# Nanobody design against an EthD domain-containing protein from Monosporascus

Target sequence: MPATLVLAYPRGSNLDLTYYIDKHLPIALPALTRAGLVSWRVSKAAPGRDGQPASHEVFVFFEFEGVEQIARIAAPENAKANKDASEDLPNYSRLPPISWVVEETASAKLWTDVADCPRTGKEGRGRG

Starting nanobody, numbered sequentially along the chain: QVQLVESGGGLVQPGGSLRLSCAASGSILNFLLMGWYRQAPGEQRESVASMFINGLTKYADSVKGRFTISRDNAKNTVALQMNSLKPEDTAVYYCHAIDPRRFPFKEYWGQGTQVTVSS

Computed backbone of the complex, before any changes:
């Protein structure tokens, strides 16, 4: 069952997004890739409800085939990469992230218009 | 900080059974994984049995069919039922947990409990 490691950097982190993508991810990705990383996204939060700042500034999503792969991030072969990533934190964020492991229980890929369908009309579903 | 405390080790004859228990000082629903490792003298620590938060279990080939991992969420414990014990199962058994709420993940280890299988 697909699973996601979600990181959220709280308000006040003042996260340096350019550094994160250009410098931090190259330090962190080797351990994630060895564990079976499928894809990643980095997203900025929109403003919170009632115009207040969002509770978290930046979200990072690391997709895996399952929770077993996420647990492999902690394997001993990744110890140095994990240590290097942890020590790099002050270079891009004032605060550490909060994290979650979530499993996908339902999903759908939907067409946005007719041009996105594999064929126009009533043919079988497209691929996700 | 989470503390893990093992119990249930001891001396047993070949073919006997033991039940190990690991009590966590916090909710085990917070762990991605809880499980058991063992280490015999002069050997590397090896995984014996693991239970993931979604209920998936994994076992070392050498213990499959003889050992069963289980959890009690209300008591915050994980247990290892060890049946048909062999001299080769003699080791110190360690409780292990991974907390995914921080990244890099925080790992916790118990102090270990001795299991000795001998005539």

All structures and effects described here were computed from models of the interface, and none was measured.

## CDR3 along the target's strands and helices

The first candidate combined R101L and R102F in the nanobody's CDR3. Both arginines had hydrogen-bonded through their backbones to target strand residue S99, with R101 also making a backbone-to-backbone bond. Predicted binding was reduced. L101 kept a bond to S99 but lost the backbone pairing, F102 only grazed S99, and binder P100 stopped packing on target V101. The loop probably sat less well along the strand, though neither change could be blamed individually.

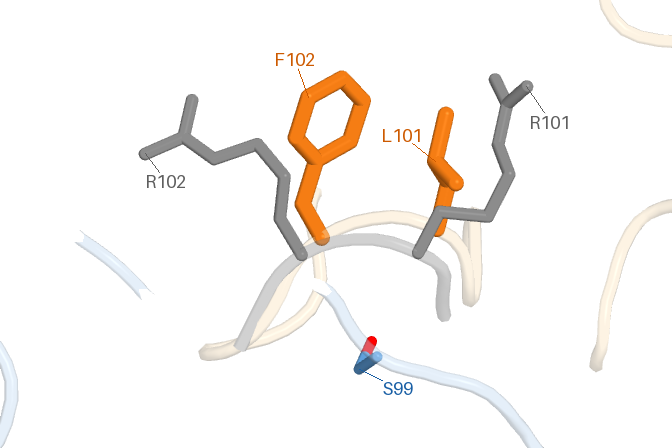
R101L and R102F beside target S99, with old side chains in gray, new ones in orange and target residues in blue. Throughout, dashed lines are the polar contacts of just the one model drawn; only those that persist from model to model count as bonds in the text.

P104S replaced a binder proline that rested against target N82 and S86. This candidate scored far below the parent sequence, and no reliable binding pose emerged. Proline restricts the backbone while offering a nonpolar ring, so serine may have cost both loop shape and packing.

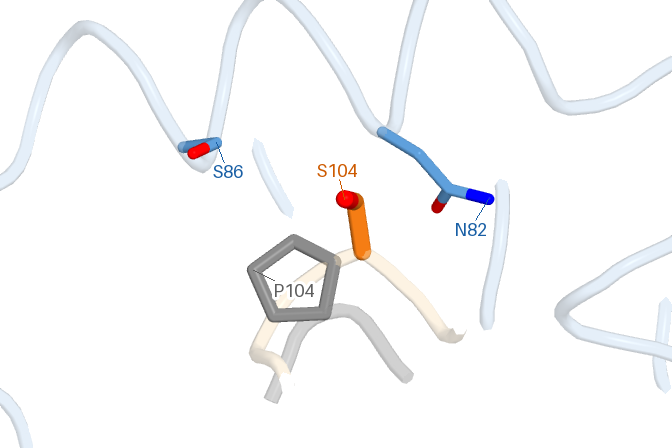
P104S with target N82 and S86.

Binder E107 lay against A74 on a target helix, and the next change was E107L. It was predicted to be advantageous and became part of the parent sequence. Leucine touched the same alanine, whose methyl group offers nothing to a carboxylate, so a nonpolar neighbor was plausibly the better match.

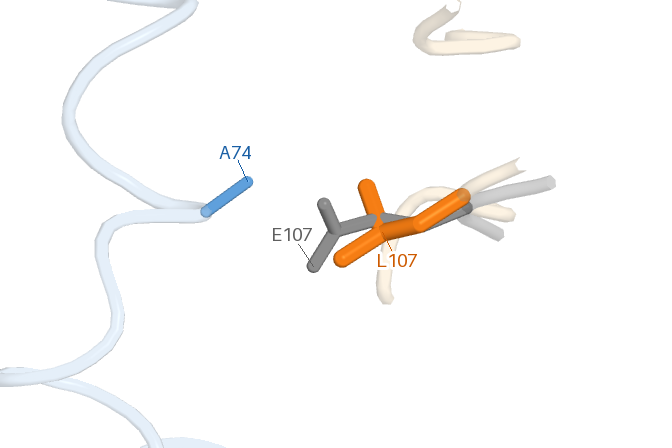
E107L next to target A74.

## CDR1, CDR2 and the start of the CDR3 contact

L33Y and N54Y were tried together. Binder L33 had only brushed target A71, whereas N54 packed on target E103 and hydrogen-bonded to it. The pair was expected to hurt. Y33 found no consistent partner, and Y54 lay against target V67 and E103 without the hydrogen bond. Losing that polar contact was a possible cause, but an effect of Y33 could not be excluded.

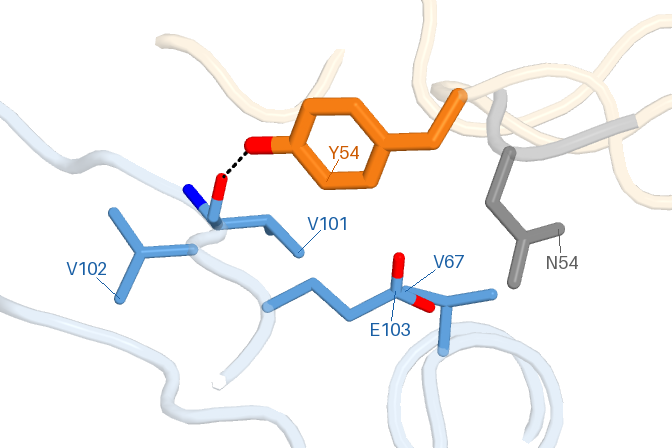
N54Y with target V67, V101, V102 and E103.

P100M altered a binder residue that packed on target V101 and bonded through its backbone to S99. Predicted binding was essentially unchanged, and the parent sequence kept its proline. Methionine preserved both interactions, suggesting that this position needed a well-placed backbone and some nonpolar surface more than the ring itself.

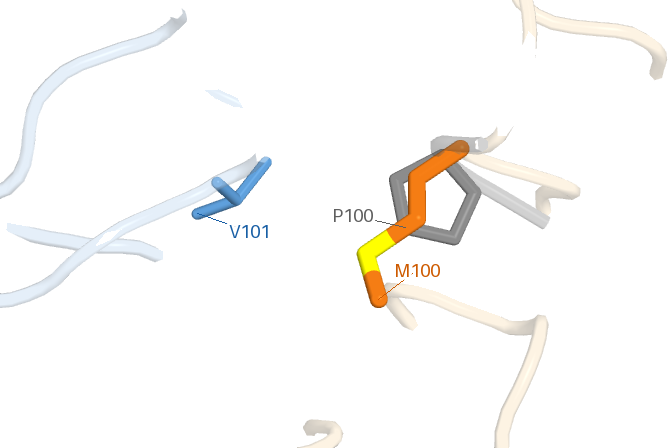
P100M against target V101.

## The hydrophobic patch around target L5, L7 and I73

The next candidate carried L56D and F103L. In the parent sequence, binder L56 had no consistent target contact, while F103 packed against target L5, L7 and I73. This one was expected to be a stronger binder, and both changes were carried forward. D56 also lacked a steady partner, L103 retained only L7, and binder R102 lost its backbone bond to S99. The thinner contacts did not explain the gain, and neither change was tested alone.

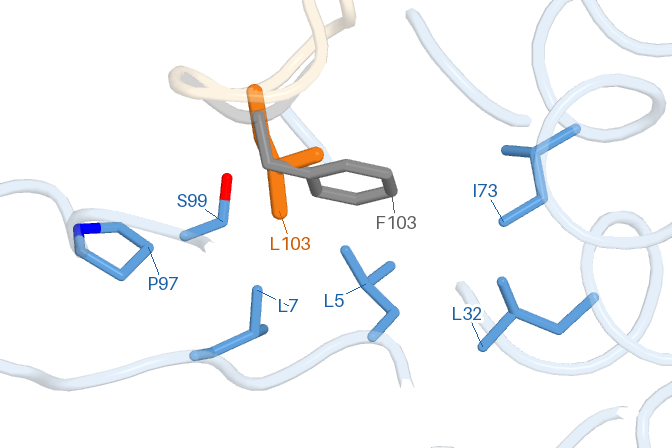
F103L among target L5, L7, L32, I73, P97 and S99.

L32P and F105Y changed two well-packed binder residues at once. L32 in CDR1 sat on target V67, I70, A71 and V101, and F105 sat on L5, I70, I73 and A74. The combination was predicted to be severely damaging, and the model could not place the nanobody with confidence. Proline might have distorted CDR1, or the tyrosine hydroxyl might have been unwelcome among nonpolar side chains.

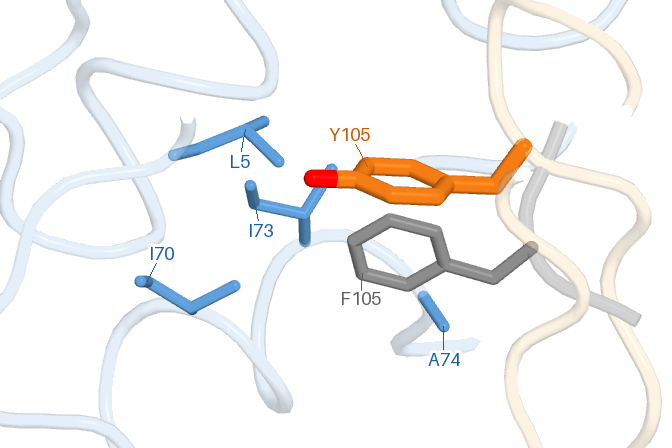
F105Y with target L5, I70, I73 and A74.

F105D changed only that phenylalanine, which bridged target strand residue L5 and the helix bearing I70, I73 and A74. Predicted binding was sharply reduced, again without a dependable pose. Aspartate removed most of the packing surface and brought a charge to a greasy site, where giving up its surrounding water would likely be costly.

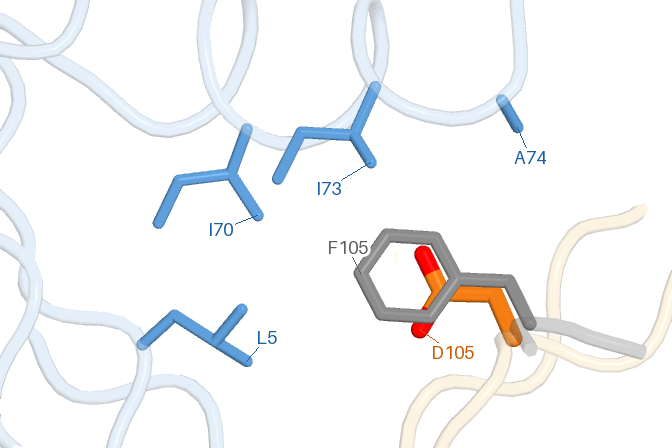
F105D laid onto the earlier design's pose, with target L5, I70, I73 and A74.

F105L put a smaller hydrophobic side chain on the same patch. It scored below the parent sequence. Leucine kept target I73 and A74 and gained a backbone bond to N82, but no longer reached L5 or I70. Binder I98, L103 and P104 picked up packing on target A74, S99 and N82, respectively, while R101 lost its bonds to S99. Being nonpolar was apparently not enough, and the ring's size and shape seemed to matter too.

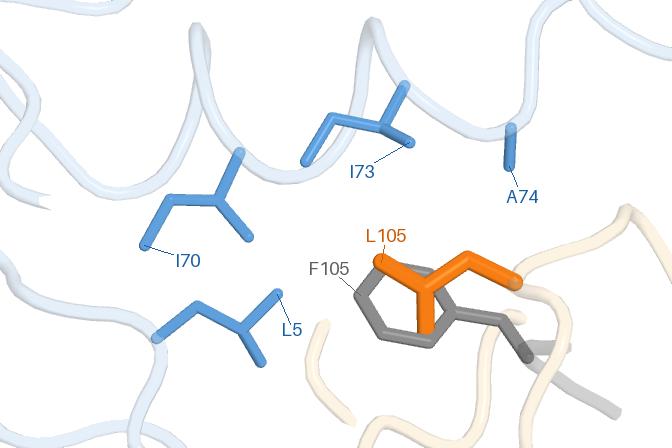
F105L with target L5, I70, I73 and A74.

## CDR3 beside target S99

R102F was then tested by itself, at a binder position that now only skimmed target P97 and S99. It was predicted to be tolerated, with no real gain, and was not kept. F102 made glancing contact with S99 and binder L103 packed on that serine, while R101 lost its backbone pairing. This hinted that R101L had been the costly half of the first candidate, although the parent sequence had changed since then. It also suggested that losing the pairing was not always damaging.

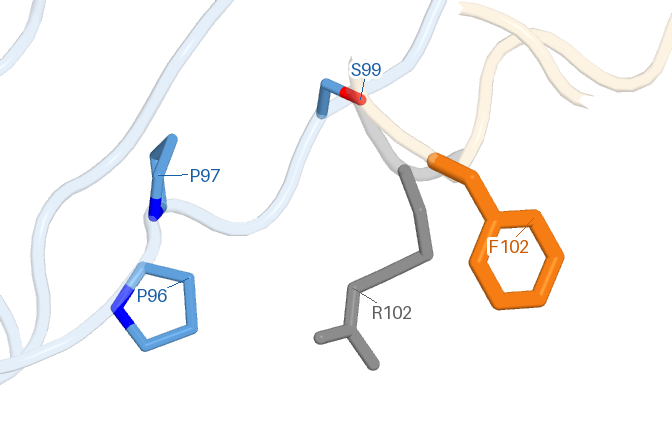
R102F near target P96, P97 and S99.

R102K exchanged the same lightly engaged arginine for another positive residue. The candidate scored level with the parent sequence, so arginine stayed. Lysine hardly touched target S99. With aromatic and basic side chains performing alike, this side chain probably contributed little to the interface.

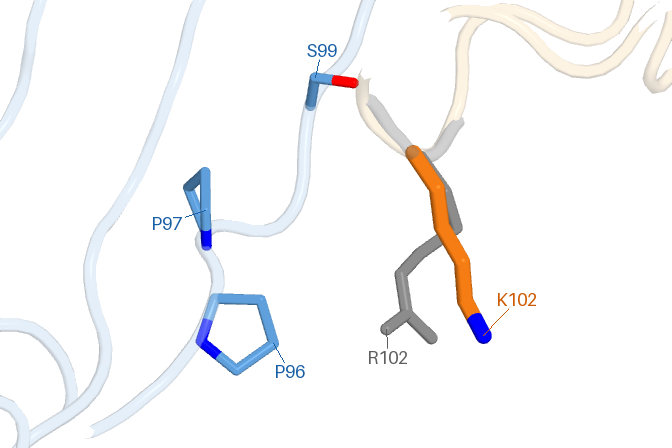
R102K near target P96, P97 and S99.

Another candidate paired R101T with F105R. Binder R101 had supplied backbone bonds to target S99, and F105 had covered L5, I70, I73 and A74. It was expected to be a much weaker binder, and its pose was too uncertain to read contacts from. A charge on the hydrophobic patch would fit the F105D result, but threonine's own contribution was unknown.

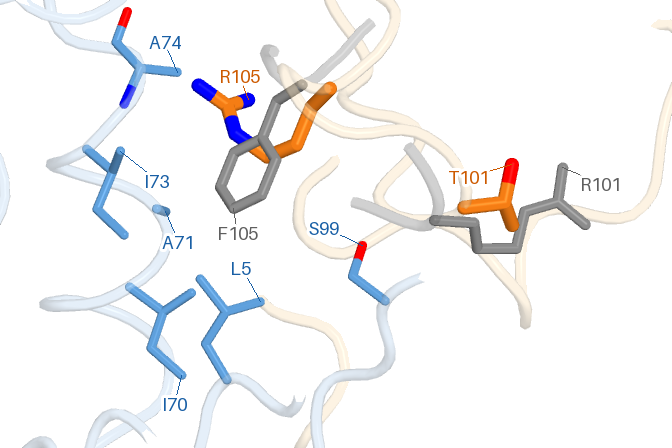
F105R and R101T laid onto the earlier design's pose, with target L5, I70, A71, I73, A74 and S99.

## The target helix from V67 to A74, and nearby E103

L32I and F52G came next. Binder L32 packed on target V67, I70, A71 and V101, and F52 in CDR2 lay across V67, E68 and A71. Together they were expected to hurt badly. I32 held only A71 and V101, and G52 scarcely reached V67, although binder L107 regained packing on A74. Removing an entire aromatic side chain from the helix face seemed the likelier cause, but the changes were not separated.

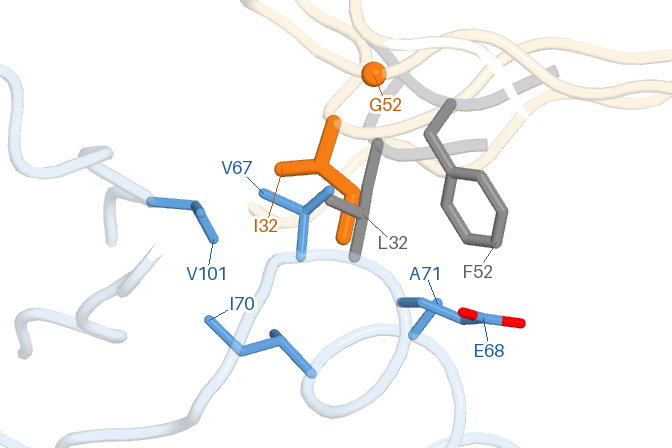
L32I and F52G with target V67, E68, I70, A71 and V101.

K58N was combined with I98F. Binder K58 packed on target E68 and formed a salt bridge with it, while also lying near the positive R72. Binder I98 was only in faint contact with A71 and A74. The changes were predicted to be damaging. N58 replaced the salt bridge with a hydrogen bond, and F98 packed on both alanines.

Elsewhere, binder L33 gained packing on target A71, L103 traded L7 for P97, F105 lost I70 while gaining a backbone bond to N82, and R101 lost its backbone pairing with S99. The bulkier ring may have displaced CDR3, the lost charge may have mattered, or both.

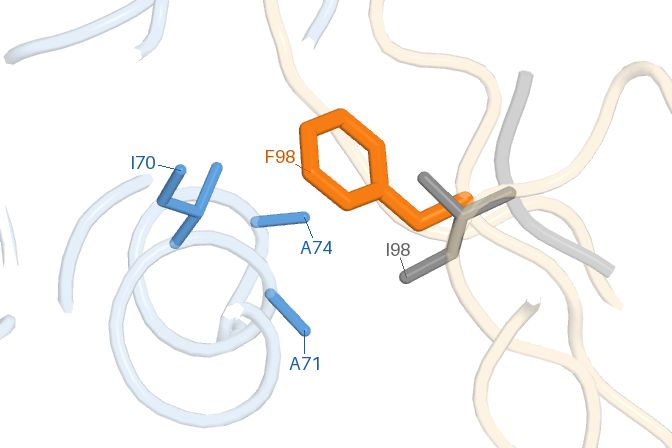
I98F beside target I70, A71 and A74.

N54A trimmed the binder asparagine that packed on and hydrogen-bonded to target E103. Predicted binding was greatly reduced. Alanine made almost no contact with that glutamate, and binder D56 now sat close to it, negative charge beside negative charge. The amide therefore seemed to be an important polar anchor, consistent with the earlier loss of this bond in the N54Y pair.

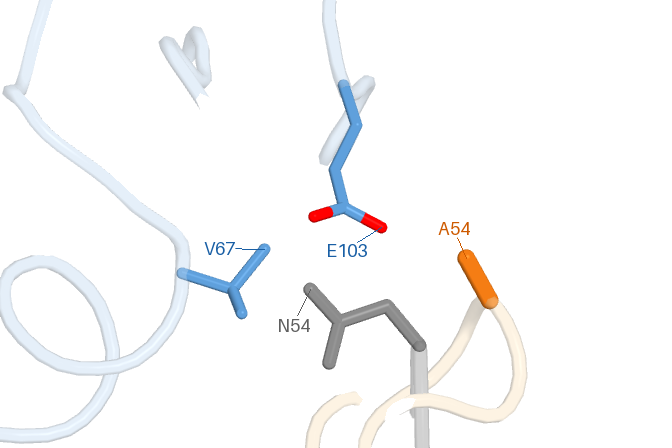
N54A with target V67 and E103.

L32I was also tried with K58R. The binder's leucine had covered target V67, I70, A71 and V101, and its lysine had paired with E68 near R72. This candidate scored above the parent sequence, and both changes were kept. I32 and R58 preserved their predecessors' contacts, including the salt bridge and the proximity to R72, while binder L33 and I98 settled onto target A71 and A74. A snugger fit on the helix could explain the gain, though neither change could take sole credit. The result also pointed to F52G as the main problem in the earlier L32I pair.

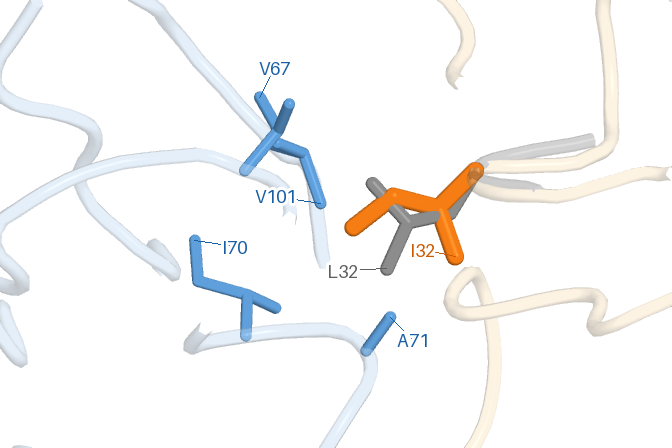
L32I against target V67, I70, A71 and V101.

## The whole interface

The best design carried L32I, L56D, K58R, F103L and E107L. It had a confidently modelled interface and was expected to be a much stronger binder than the starting nanobody.

Final sequence: QVQLVESGGGLVQPGGSLRLSCAASGSILNFILMGWYRQAPGEQRESVASMFINGDTRYADSVKGRFTISRDNAKNTVALQMNSLKPEDTAVYYCHAIDPRRLPFKLYWGQGTQVTVSS

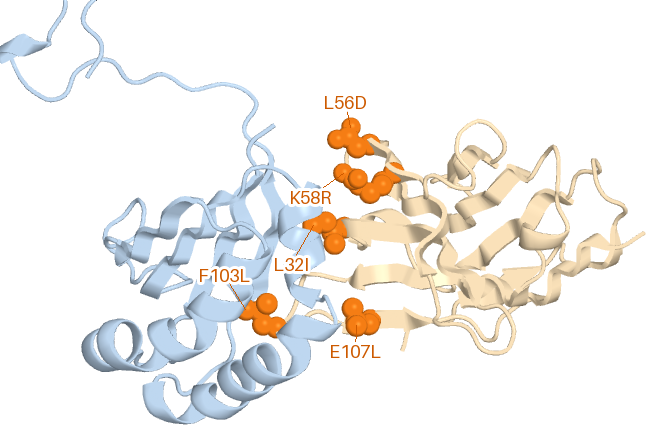
The final complex, with the target in pale blue, the binder in pale orange and side chains that differ from the start as orange spheres.

The predictions favored nonpolar coverage of the target's V67–A74 helix and the neighboring strands. That meant phenylalanine at binder 105 to span target L5, I70, I73 and A74, leucine or isoleucine at 32 over V67, I70, A71 and V101, and probably an aromatic ring at 52. Leucine sufficed at binder 103, against target L7. It was also preferred to glutamate at 107, although that residue's contact with A74 did not persist in the final model.

Around this core, the models favored asparagine at binder 54 for target E103, probably a positive side chain at 58 for E68, proline at 104, and a CDR3 backbone that let positions 100 and 101 bond to target S99. Binder side chains 100 and 102 accepted the alternatives tried. The clearest things to avoid were a charged or smaller residue at 105, loss of the amide at 54 and serine at 104. Glycine at 52 and extra bulk at binder 98 also looked unfavorable, though both were tested only alongside another change.